# Shaping a minibinder against a transposase

Target, a transposase from Pseudomonadota (possibly a single domain): MGSTLHSLCAGAWDERQRRGRTWRGLARYAIDGSTLRTSDTPENRQHFGAQVYASGVVASYPQLRLLTLTALATHLVREAVFGEYGKSEMRYARDLLQAVPDHSLTVFDKGFLSADLLLQLQQAGTERHWLIPAKANSKWERLDPHPTDYRVRMKVSPQAREHNPTLPAYWEARAI

Starting binder, 63 residues: MSPGERKILSIKDALARQLGREVILLEIYPIKRKGKRRRQWFARYKVPPKKGKPLILDIIVDD

In silico complex, binder last:
Amino acid sequence: MGSTLHSLCAGAWDERQRRGRTWRGLARYAIDGSTLRTSDTPENRQHFGAQVYASGVVASYPQLRLLTLTALATHLVREAVFGEYGKSEMRYARDLLQAVPDHSLTVFDKGFLSADLLLQLQQAGTERHWLIPAKANSKWERLDPHPTDYRVRMKVSPQAREHNPTLPAYWEARAI
Amino acid sequence: MSPGERKILSIKDALARQLGREVILLEIYPIKRKGKRRRQWFARYKVPPKKGKPLILDIIVDD
Repeated sequence: MGSTLHSLCAGAWDERQRRGRTWRGLARYAIDGSTLRTSDTPENRQHFGAQVYASGVVASYPQLRLLTLTALATHLVREAVFGEYGKSEMRYARDLLQAVPDHSLTVFDKGFLSADLLLQLQQAGTERHWLIPAKANSKWERLDPHPTDYRVRMKVSPQAREHNPTLPAYWEARAI
Repeated sequence: MSPGERKILSIKDALARQLGREVILLEIYPIKRKGKRRRQWFARYKVPPKKGKPLILDIIVDD
């Protein structure tokens, strides 16, 4: 039972759209990461870096991280950021948040489950919601008995709060 | 035009805006990776040089 069908979304879901829901009035977006490959030259390796495997072996070609904010209705990239592979996707994702419009639902890959990122998205504007795949697991505390759409509370890691002291000790989401 | 092709063209435009430079789509073709249910697309972009060598960028996106 390690993998589940659960998704997490912002705890401030529009209550009027609860149950049997459609996301009416919310433009849908996705934030995704991709890898660009480039020519293997000493200059590119130094400038962009390359993946280093656990064995210490460096990948055979330089890579860049590309993160995109894509409008799902059209499949058009609204905003993109890219840079050296050594920076995490999370750092690039923060650069995209200001481009997320109000009255939207942004779908994230499971690797973006971060209180810092997702609360910042919520706080960056009006009605900026998110949806992210997640496992049901012991890291969240179930707050109500609803069988398929319930609130959860999650602890913000000490490391995250040390990095960003303005983060709360706990944050809430909905499990659906 | 397929969703993957739209994404590749939209990425080209986004890259050009971020770089402040022309980005040329050199190659685009569909591929099928083992174990994937959706068609994928390969794209190769060229950023012409101001000085020195052009930058070549390759990407694979889902349809």

The site has two parts. The binder's first helix lies along the target's loop at Thr74 to Val77 and the strand that continues to Phe82. The binder's third strand pairs with the target strand carrying Leu36, Arg37 and Thr38.

All structures and binding outcomes here are computed, not measured. Each round mutates the working design, meaning the best binder so far.

## Round 1

Problem: Assess whether valine in place of Lys7, leucine in place of Ile56 and glutamine in place of Leu57 together damage predicted binding.

Solution: They do; predicted binding suffers badly, and no reliable pose emerges. Lys7 only grazes the target's His75 and Val77, Ile56 hydrogen-bonds to target Thr38, and Leu57 rests on target Leu36. Polar glutamine may suit that greasy neighbor poorly, but this round cannot separate the mutations.

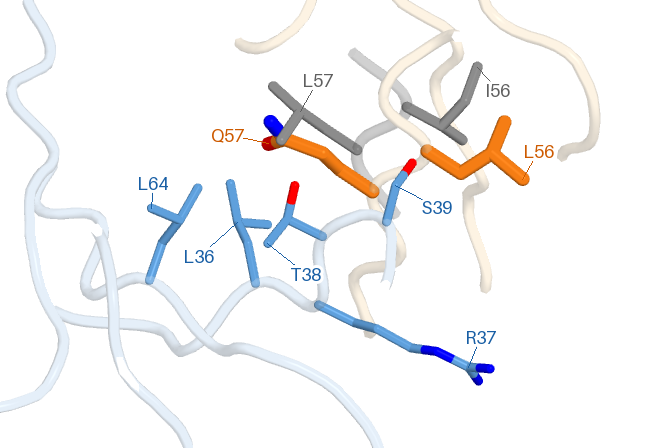
Glutamine in place of Leu57 and leucine in place of Ile56 near target Leu36 to Ser39, with old side chains gray, new ones orange and target residues blue. In every panel, a dashed line is a polar contact in that particular model; the description keeps to bonds found in a majority of the models.

## Round 2

Problem: True or false: glycine in place of Leu15 would favor binding in the model.

Solution: False; it is predicted to disfavor binding strongly, leaving no trustworthy pose. Leu15, on the helix, presses against the ring of target Phe82. Glycine removes that hydrophobic side chain and tends to loosen helices, and either effect could explain the loss.

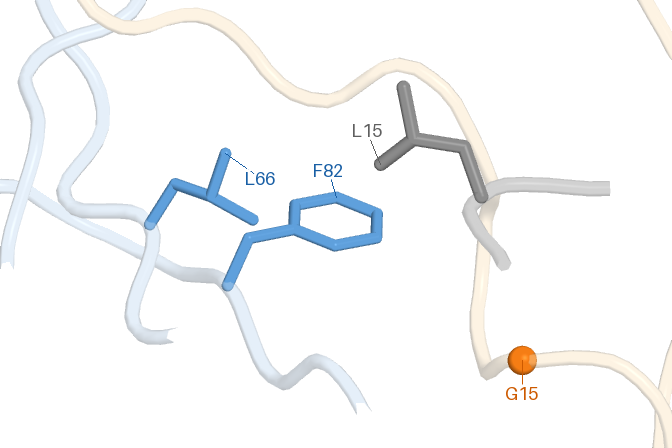
Glycine in place of Leu15, laid onto the earlier design's pose, with target Leu66 and Phe82.

## Round 3

Problem: Up, down or flat: predicted binding with threonine in place of Pro3?

Solution: Flat. Both residues touch target His75 from the start of the helix, so this contact apparently does not require proline's ring. Pro3 stays.

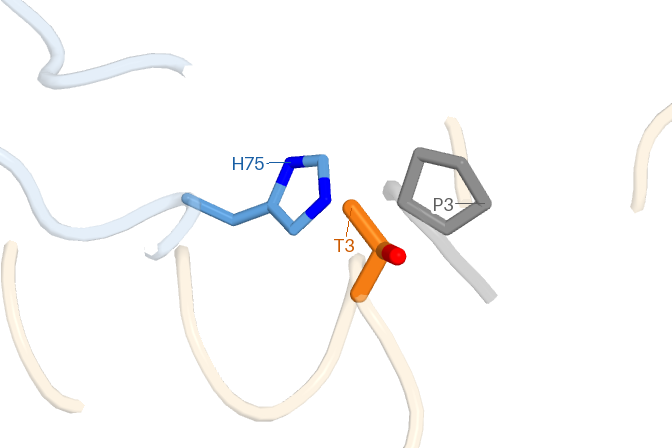
Threonine in place of Pro3, beside target His75.

## Round 4

Problem: True or false: leucine in place of Ile56 would cost the binder some predicted binding.

Solution: False; predicted binding is retained, without a gain, so Ile56 stays. The backbone hydrogen bond to target Thr38 survives, as expected for a bond that does not use the binder's side chain. Round 1's failure therefore probably involves its other mutations.

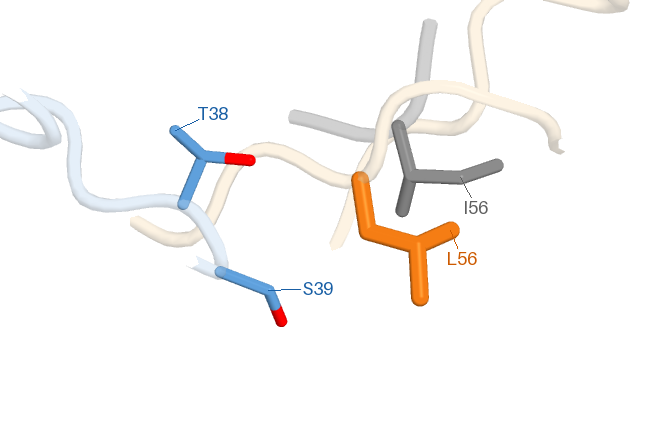
Leucine in place of Ile56, near target Thr38 and Ser39.

## Round 5

Problem: Do lysine in place of Arg6, phenylalanine in place of Leu19 and alanine in place of Ile59 weaken or strengthen predicted binding?

Solution: They weaken it greatly, and the model finds no convincing pose. The original residues meet the target's His75, Phe82 and Leu36, respectively. Alanine could leave Leu36 poorly covered, though both parts of the interface change at once and the cause is uncertain.

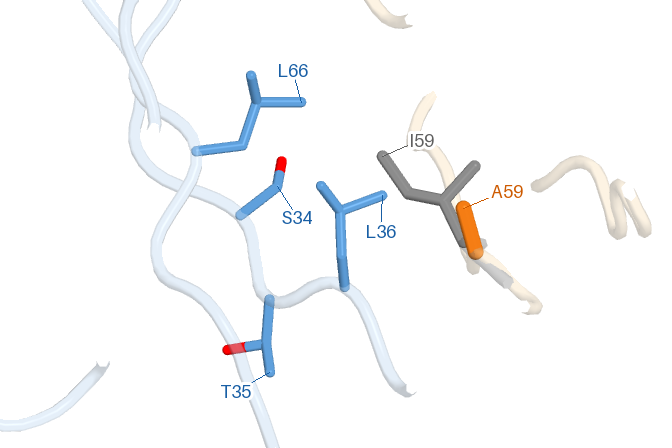
Alanine in place of Ile59, laid onto the earlier design's pose, with target Ser34, Thr35, Leu36 and Leu66.

## Round 6

Problem: Assess whether arginine in place of Lys7 damages predicted binding.

Solution: It doesn't; predicted binding improves. Where lysine only brushes the target loop, arginine settles against target Val77. Binder Ile11 also reaches Val77, and binder Gln18 gains a hydrogen bond to the backbone of target Phe82. The charge is unchanged, so better seating of the helix is a plausible explanation. Arg7 enters the working design.

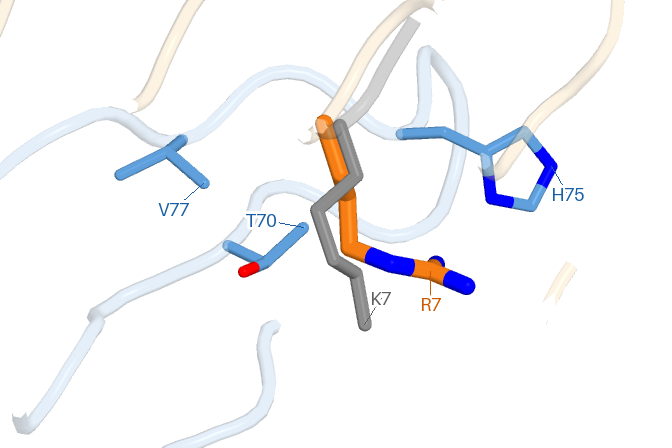
Arginine in place of Lys7, with target Thr70, His75 and Val77.

## Round 7

Problem: True or false: relative to the working design, tyrosine in place of Leu57 would favor modeled binding.

Solution: False; modeled binding falls sharply, with no dependable pose. In the working design, Leu57 only skims the target's Leu36, Arg37, Thr38 and Leu64, yet its identity matters. Tyrosine's large ring and polar hydroxyl may disturb the strand pairing or the binder's own fold.

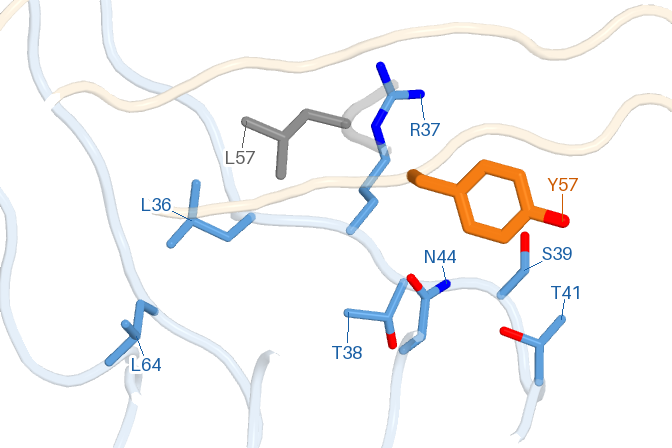
Tyrosine in place of Leu57, with target Leu36, Arg37, Thr38 and Leu64.

## Round 8

Problem: Up, down or flat: predicted binding with tyrosine in place of Arg6, leucine in place of Ile11 and glutamate in place of Asp58?

Solution: Up, and all three are carried forward. Tyr6 keeps arginine's contacts with target His75 and Leu76 but gives up its hydrogen bond to the backbone of target Thr74. Leu11 still meets target Leu66 and Val77, though no longer Thr68.

Glu58 preserves the backbone pairing with target Arg37 and adds a salt bridge to it, plausibly through its longer reach. Elsewhere, binder Arg7 touches target His75, while binder Ala14 touches target Glu79 and binder Arg17 forms a salt bridge with it. The gain belongs to the combination.

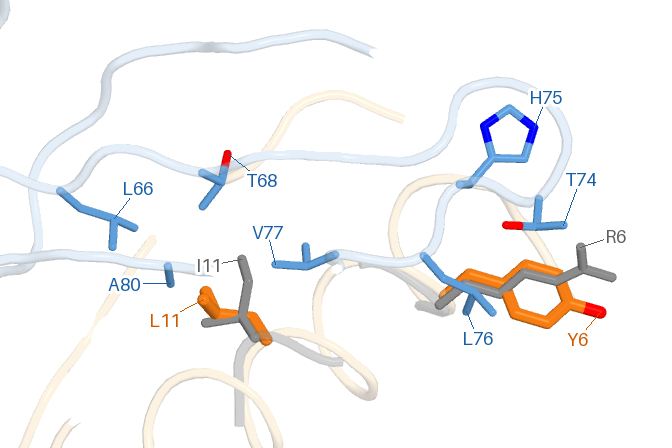
Leucine in place of Ile11 and tyrosine in place of Arg6, with target Leu66, Thr74, His75, Leu76 and Val77.

## Round 9

Problem: True or false: leucine in place of Gln18 would cost some binding in the model.

Solution: False; modeled binding holds about level, and Gln18 stays. Leucine still lies against target Val81 and Phe82 but cannot hydrogen-bond to the Phe82 backbone. The contacts of binder Ala14 and Arg17 with target Glu79 also disappear. Either these interactions contribute little here, or leucine's hydrophobic surface compensates.

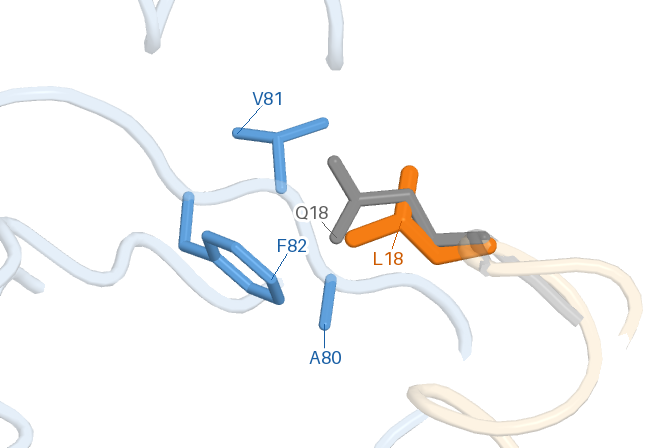
Leucine in place of Gln18, with target Ala80, Val81 and Phe82.

## Round 10

Problem: Do glutamine in place of Arg7, valine in place of Ala14 and lysine in place of Gln18 weaken or strengthen predicted binding?

Solution: They strengthen it, and all three join the working design. Gln7 keeps a backbone hydrogen bond with target His75 while shedding arginine's packing against target Thr70, His75 and Val77. Val14 extends alanine's contact with target Glu79 to Val77 and Ala80.

Lys18 stays against target Phe82, leaves Val81, and hydrogen-bonds to the backbone of Ala80 instead of Phe82. Binder Leu11 loses touch with target Leu66. Valine's fuller hydrophobic coverage may help, but its effect is not isolated.

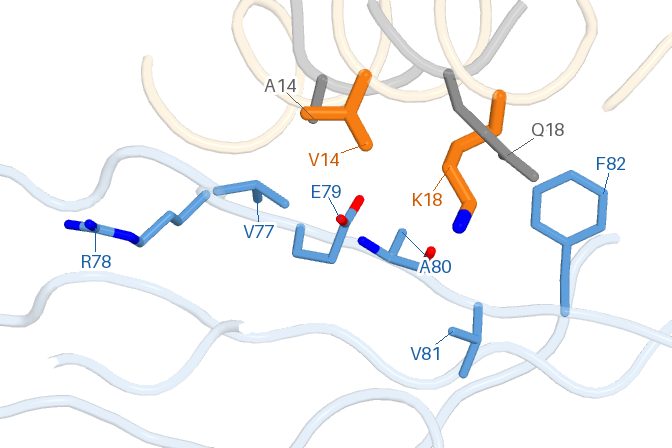
Lysine in place of Gln18 and valine in place of Ala14, along target Val77 to Phe82.

## Round 11

Problem: Assess whether tyrosine in place of Lys53, tryptophan in place of Pro54 and tryptophan in place of Glu58 damage predicted binding.

Solution: They do; predicted binding suffers. In the binder's loop, Tyr53 newly reaches target Glu43, while position 54 still makes no lasting contact. Trp58 keeps the backbone pairing and spreads over target Arg37, Thr38 and Tyr61.

Losing a negative charge beside target Arg37 may outweigh that packing. Binder Arg38 also comes near target Arg18, a potentially repulsive pairing. The set is dropped.

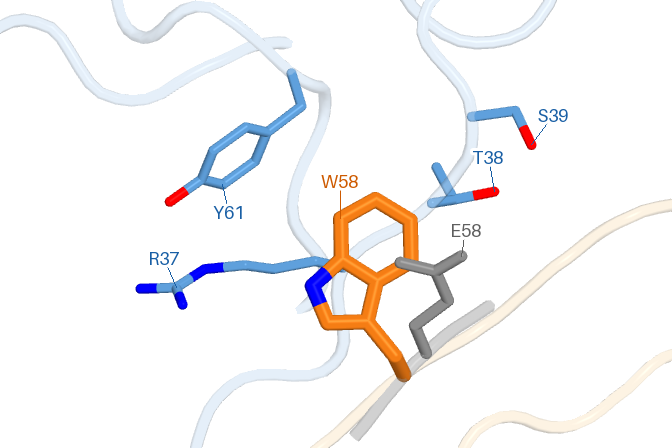
Tryptophan in place of Glu58, with target Arg37, Thr38 and Tyr61.

## Round 12

Problem: True or false: leucine in place of Tyr6, arginine in place of Gln7 and serine in place of Lys51 would favor predicted binding.

Solution: False; predicted binding is essentially unaffected, so none is kept. Leu6 covers target His75 and Leu76 as tyrosine does. Arg7 retains the backbone bond to target His75 and regains target Thr70 and Val77. Loop position 51 has no persistent contact either way. Positions 6 and 7 seem to allow some choice.

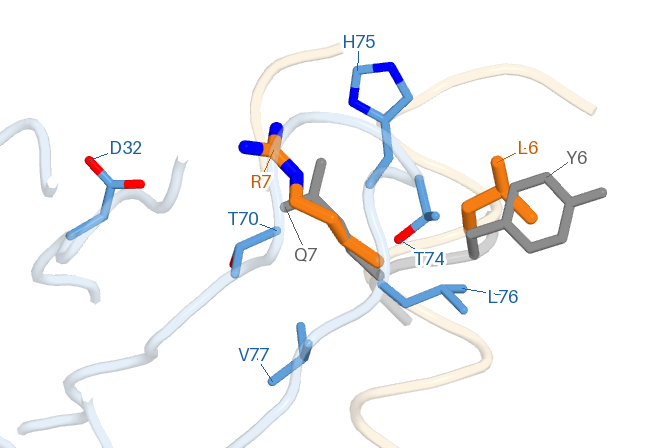
Arginine in place of Gln7 and leucine in place of Tyr6, with target Thr70, His75, Leu76 and Val77.

## Round 13

Problem: Up, down or flat: predicted binding with glutamine in place of Val14, valine in place of Leu15 and leucine in place of Lys18?

Solution: Down, by a wide margin. Gln14 gains a hydrogen bond to the backbone of target Arg78 but leaves Val77. Val15 no longer reaches target Phe82. Leu18 touches target Ala80 and Phe82 without lysine's hydrogen bond.

Binder Arg17 and Ile56 lose their hydrogen bonds to target Arg78 and Thr38, although binder Leu11 and Leu57 gain packing. Since leucine at 18 is tolerated in round 9 and glycine at 15 is not in round 2, shortening Leu15 is a reasonable suspect.

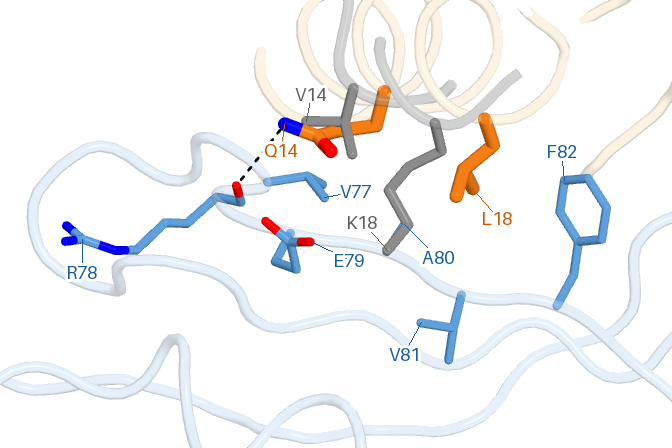
Glutamine in place of Val14 and leucine in place of Lys18, along target Val77 to Phe82.

## Round 14

Problem: True or false: serine in place of Pro3, valine in place of Ser10 and tyrosine in place of Ile59 would cost predicted binding.

Solution: True; much predicted binding is lost, and no credible pose remains. Pro3 touches target His75, Ser10 nestles against target Leu76 and Val77, and Ile59 covers target Leu36. Valine lacks the hydroxyl with which serine can bond to the Val77 backbone, and tyrosine may fit Leu36 poorly. Either could contribute.

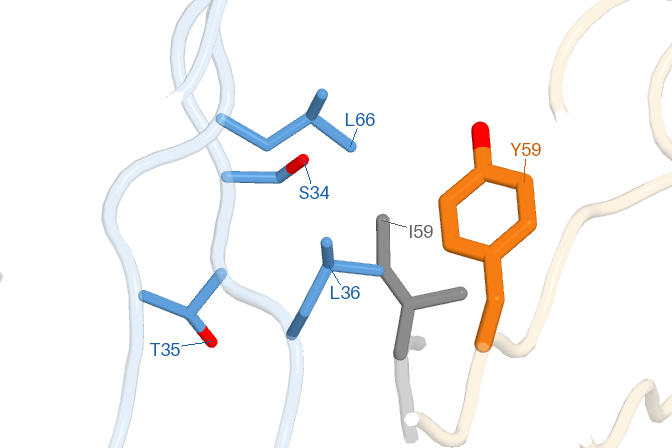
Tyrosine in place of Ile59, with target Ser34, Thr35, Leu36 and Leu66.

## Round 15

Problem: Do methionine in place of Leu11, glutamate in place of Lys53 and phenylalanine in place of Glu58 weaken or strengthen modeled binding?

Solution: They weaken it severely in the model. Met11 keeps the contact with target Val77, while Glu53 drifts to the edge of target Thr41 and Glu43, possibly an unfavorable meeting of acids. Phe58 preserves the backbone pairing and leans on target Arg37 and Tyr61, and binder Ile56 gains target Ser39. As in round 11, an aromatic at 58 adds packing within a set that fares worse.

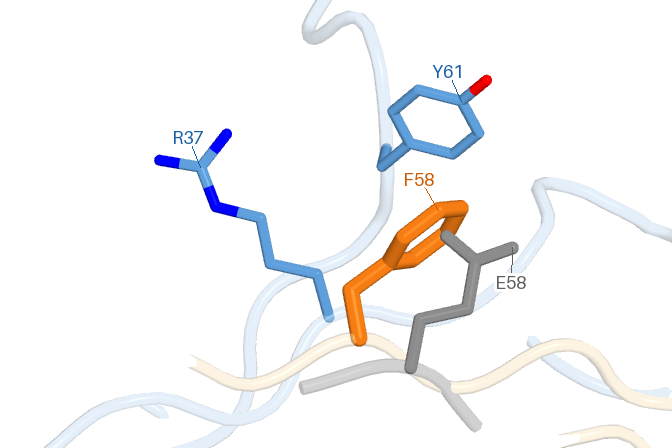
Phenylalanine in place of Glu58, with target Arg37 and Tyr61.

## Round 16

Problem: Assess whether arginine in place of Leu11, phenylalanine in place of Leu19 and valine in place of Ile56 damage predicted binding.

Solution: They do; predicted binding suffers heavily. Arg11 and Phe19 keep their respective contacts with target Val77 and Phe82. Val56 bonds to the backbone of target Ser39 instead of to Thr38, which binder Leu55 and Leu57 now touch. Binder Gln7 trades its backbone bond with target His75 for simple packing. A charge beside hydrophobic Val77 may be costly, though the rearranged hydrogen bonds could matter too.

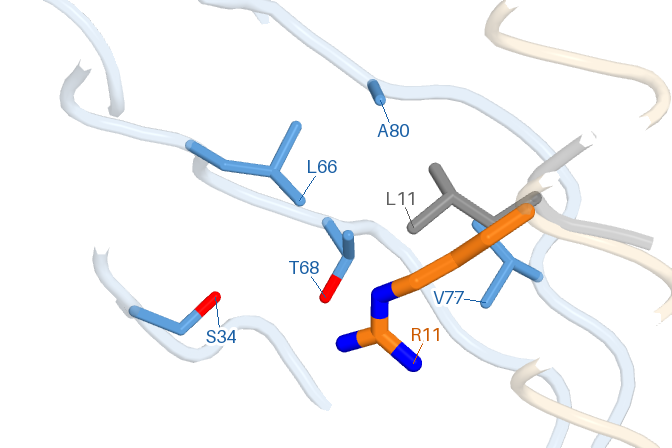
Arginine in place of Leu11, with target Leu66, Thr68, Val77 and Ala80.

## Round 17

Problem: True or false: phenylalanine in place of Pro3, methionine in place of Leu11 and histidine in place of Lys50 would favor predicted binding.

Solution: False; they are predicted to disfavor it strongly. Phe3 reaches beyond target His75 to Thr70 and Leu72, Met11 adds target Thr68 to Val77, and loop position 50 still has no stable partner. These contacts do not explain the decline. Met11 also appears in round 15, which makes it suspect, but it is never tested alone.

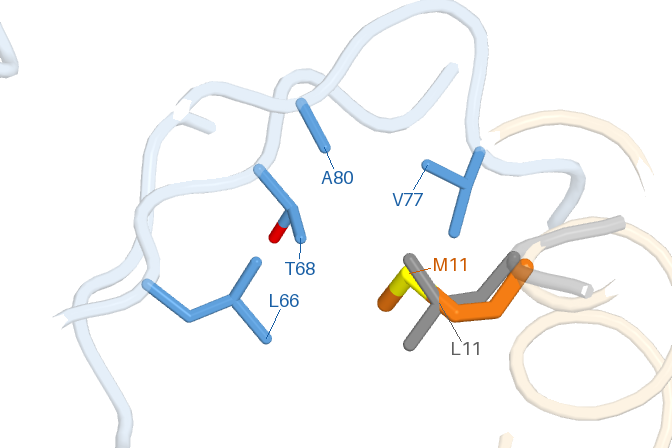
Methionine in place of Leu11, with target Leu66, Thr68, Val77 and Ala80.

## The best design and what the target wants

The best design overall is the one from round 10: MSPGEYQILSLKDVLARKLGREVILLEIYPIKRKGKRRRQWFARYKVPPKKGKPLILEIIVDD

It differs from the start at Tyr6, Gln7, Leu11, Val14, Lys18 and Glu58. Its predicted binding is far better, and its interface is modeled with confidence.

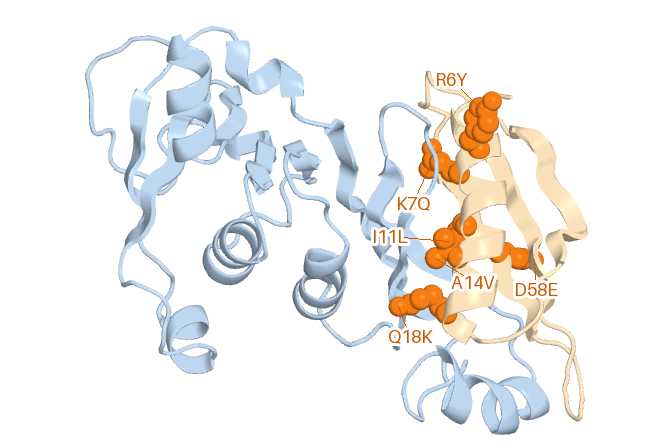
The whole final complex, with the target pale blue, the binder pale orange and side chains that differ from the start as orange spheres.

On the binder's helix, the predictions favor hydrophobic side chains of moderate size: Leu11 and Val14 against target Val77, and Leu15 and Leu19 against target Phe82. Polar partners accompany them, with binder Ser10, Arg17 and Lys18 bonding to the target's backbone at Val77, Arg78 and Ala80, and Arg17 pairing with target Glu79. Near target His75 there is more freedom: proline or threonine at binder position 3, tyrosine or leucine at 6, and glutamine or arginine at 7.

On the binder's strand, the predictions favor intact backbone hydrogen bonds at 56 and 58, glutamate at 58 facing target Arg37, leucine at 57, and isoleucine at 59 against target Leu36.

The clearest things to avoid, each tested alone, are glycine at binder position 15 and tyrosine at 57. Evidence from combined mutations also argues against aromatics at 58, methionine or arginine at 11, phenylalanine at 19, and replacing Ser10 or Ile59. Larger side chains often touch more of this target without improving predicted binding.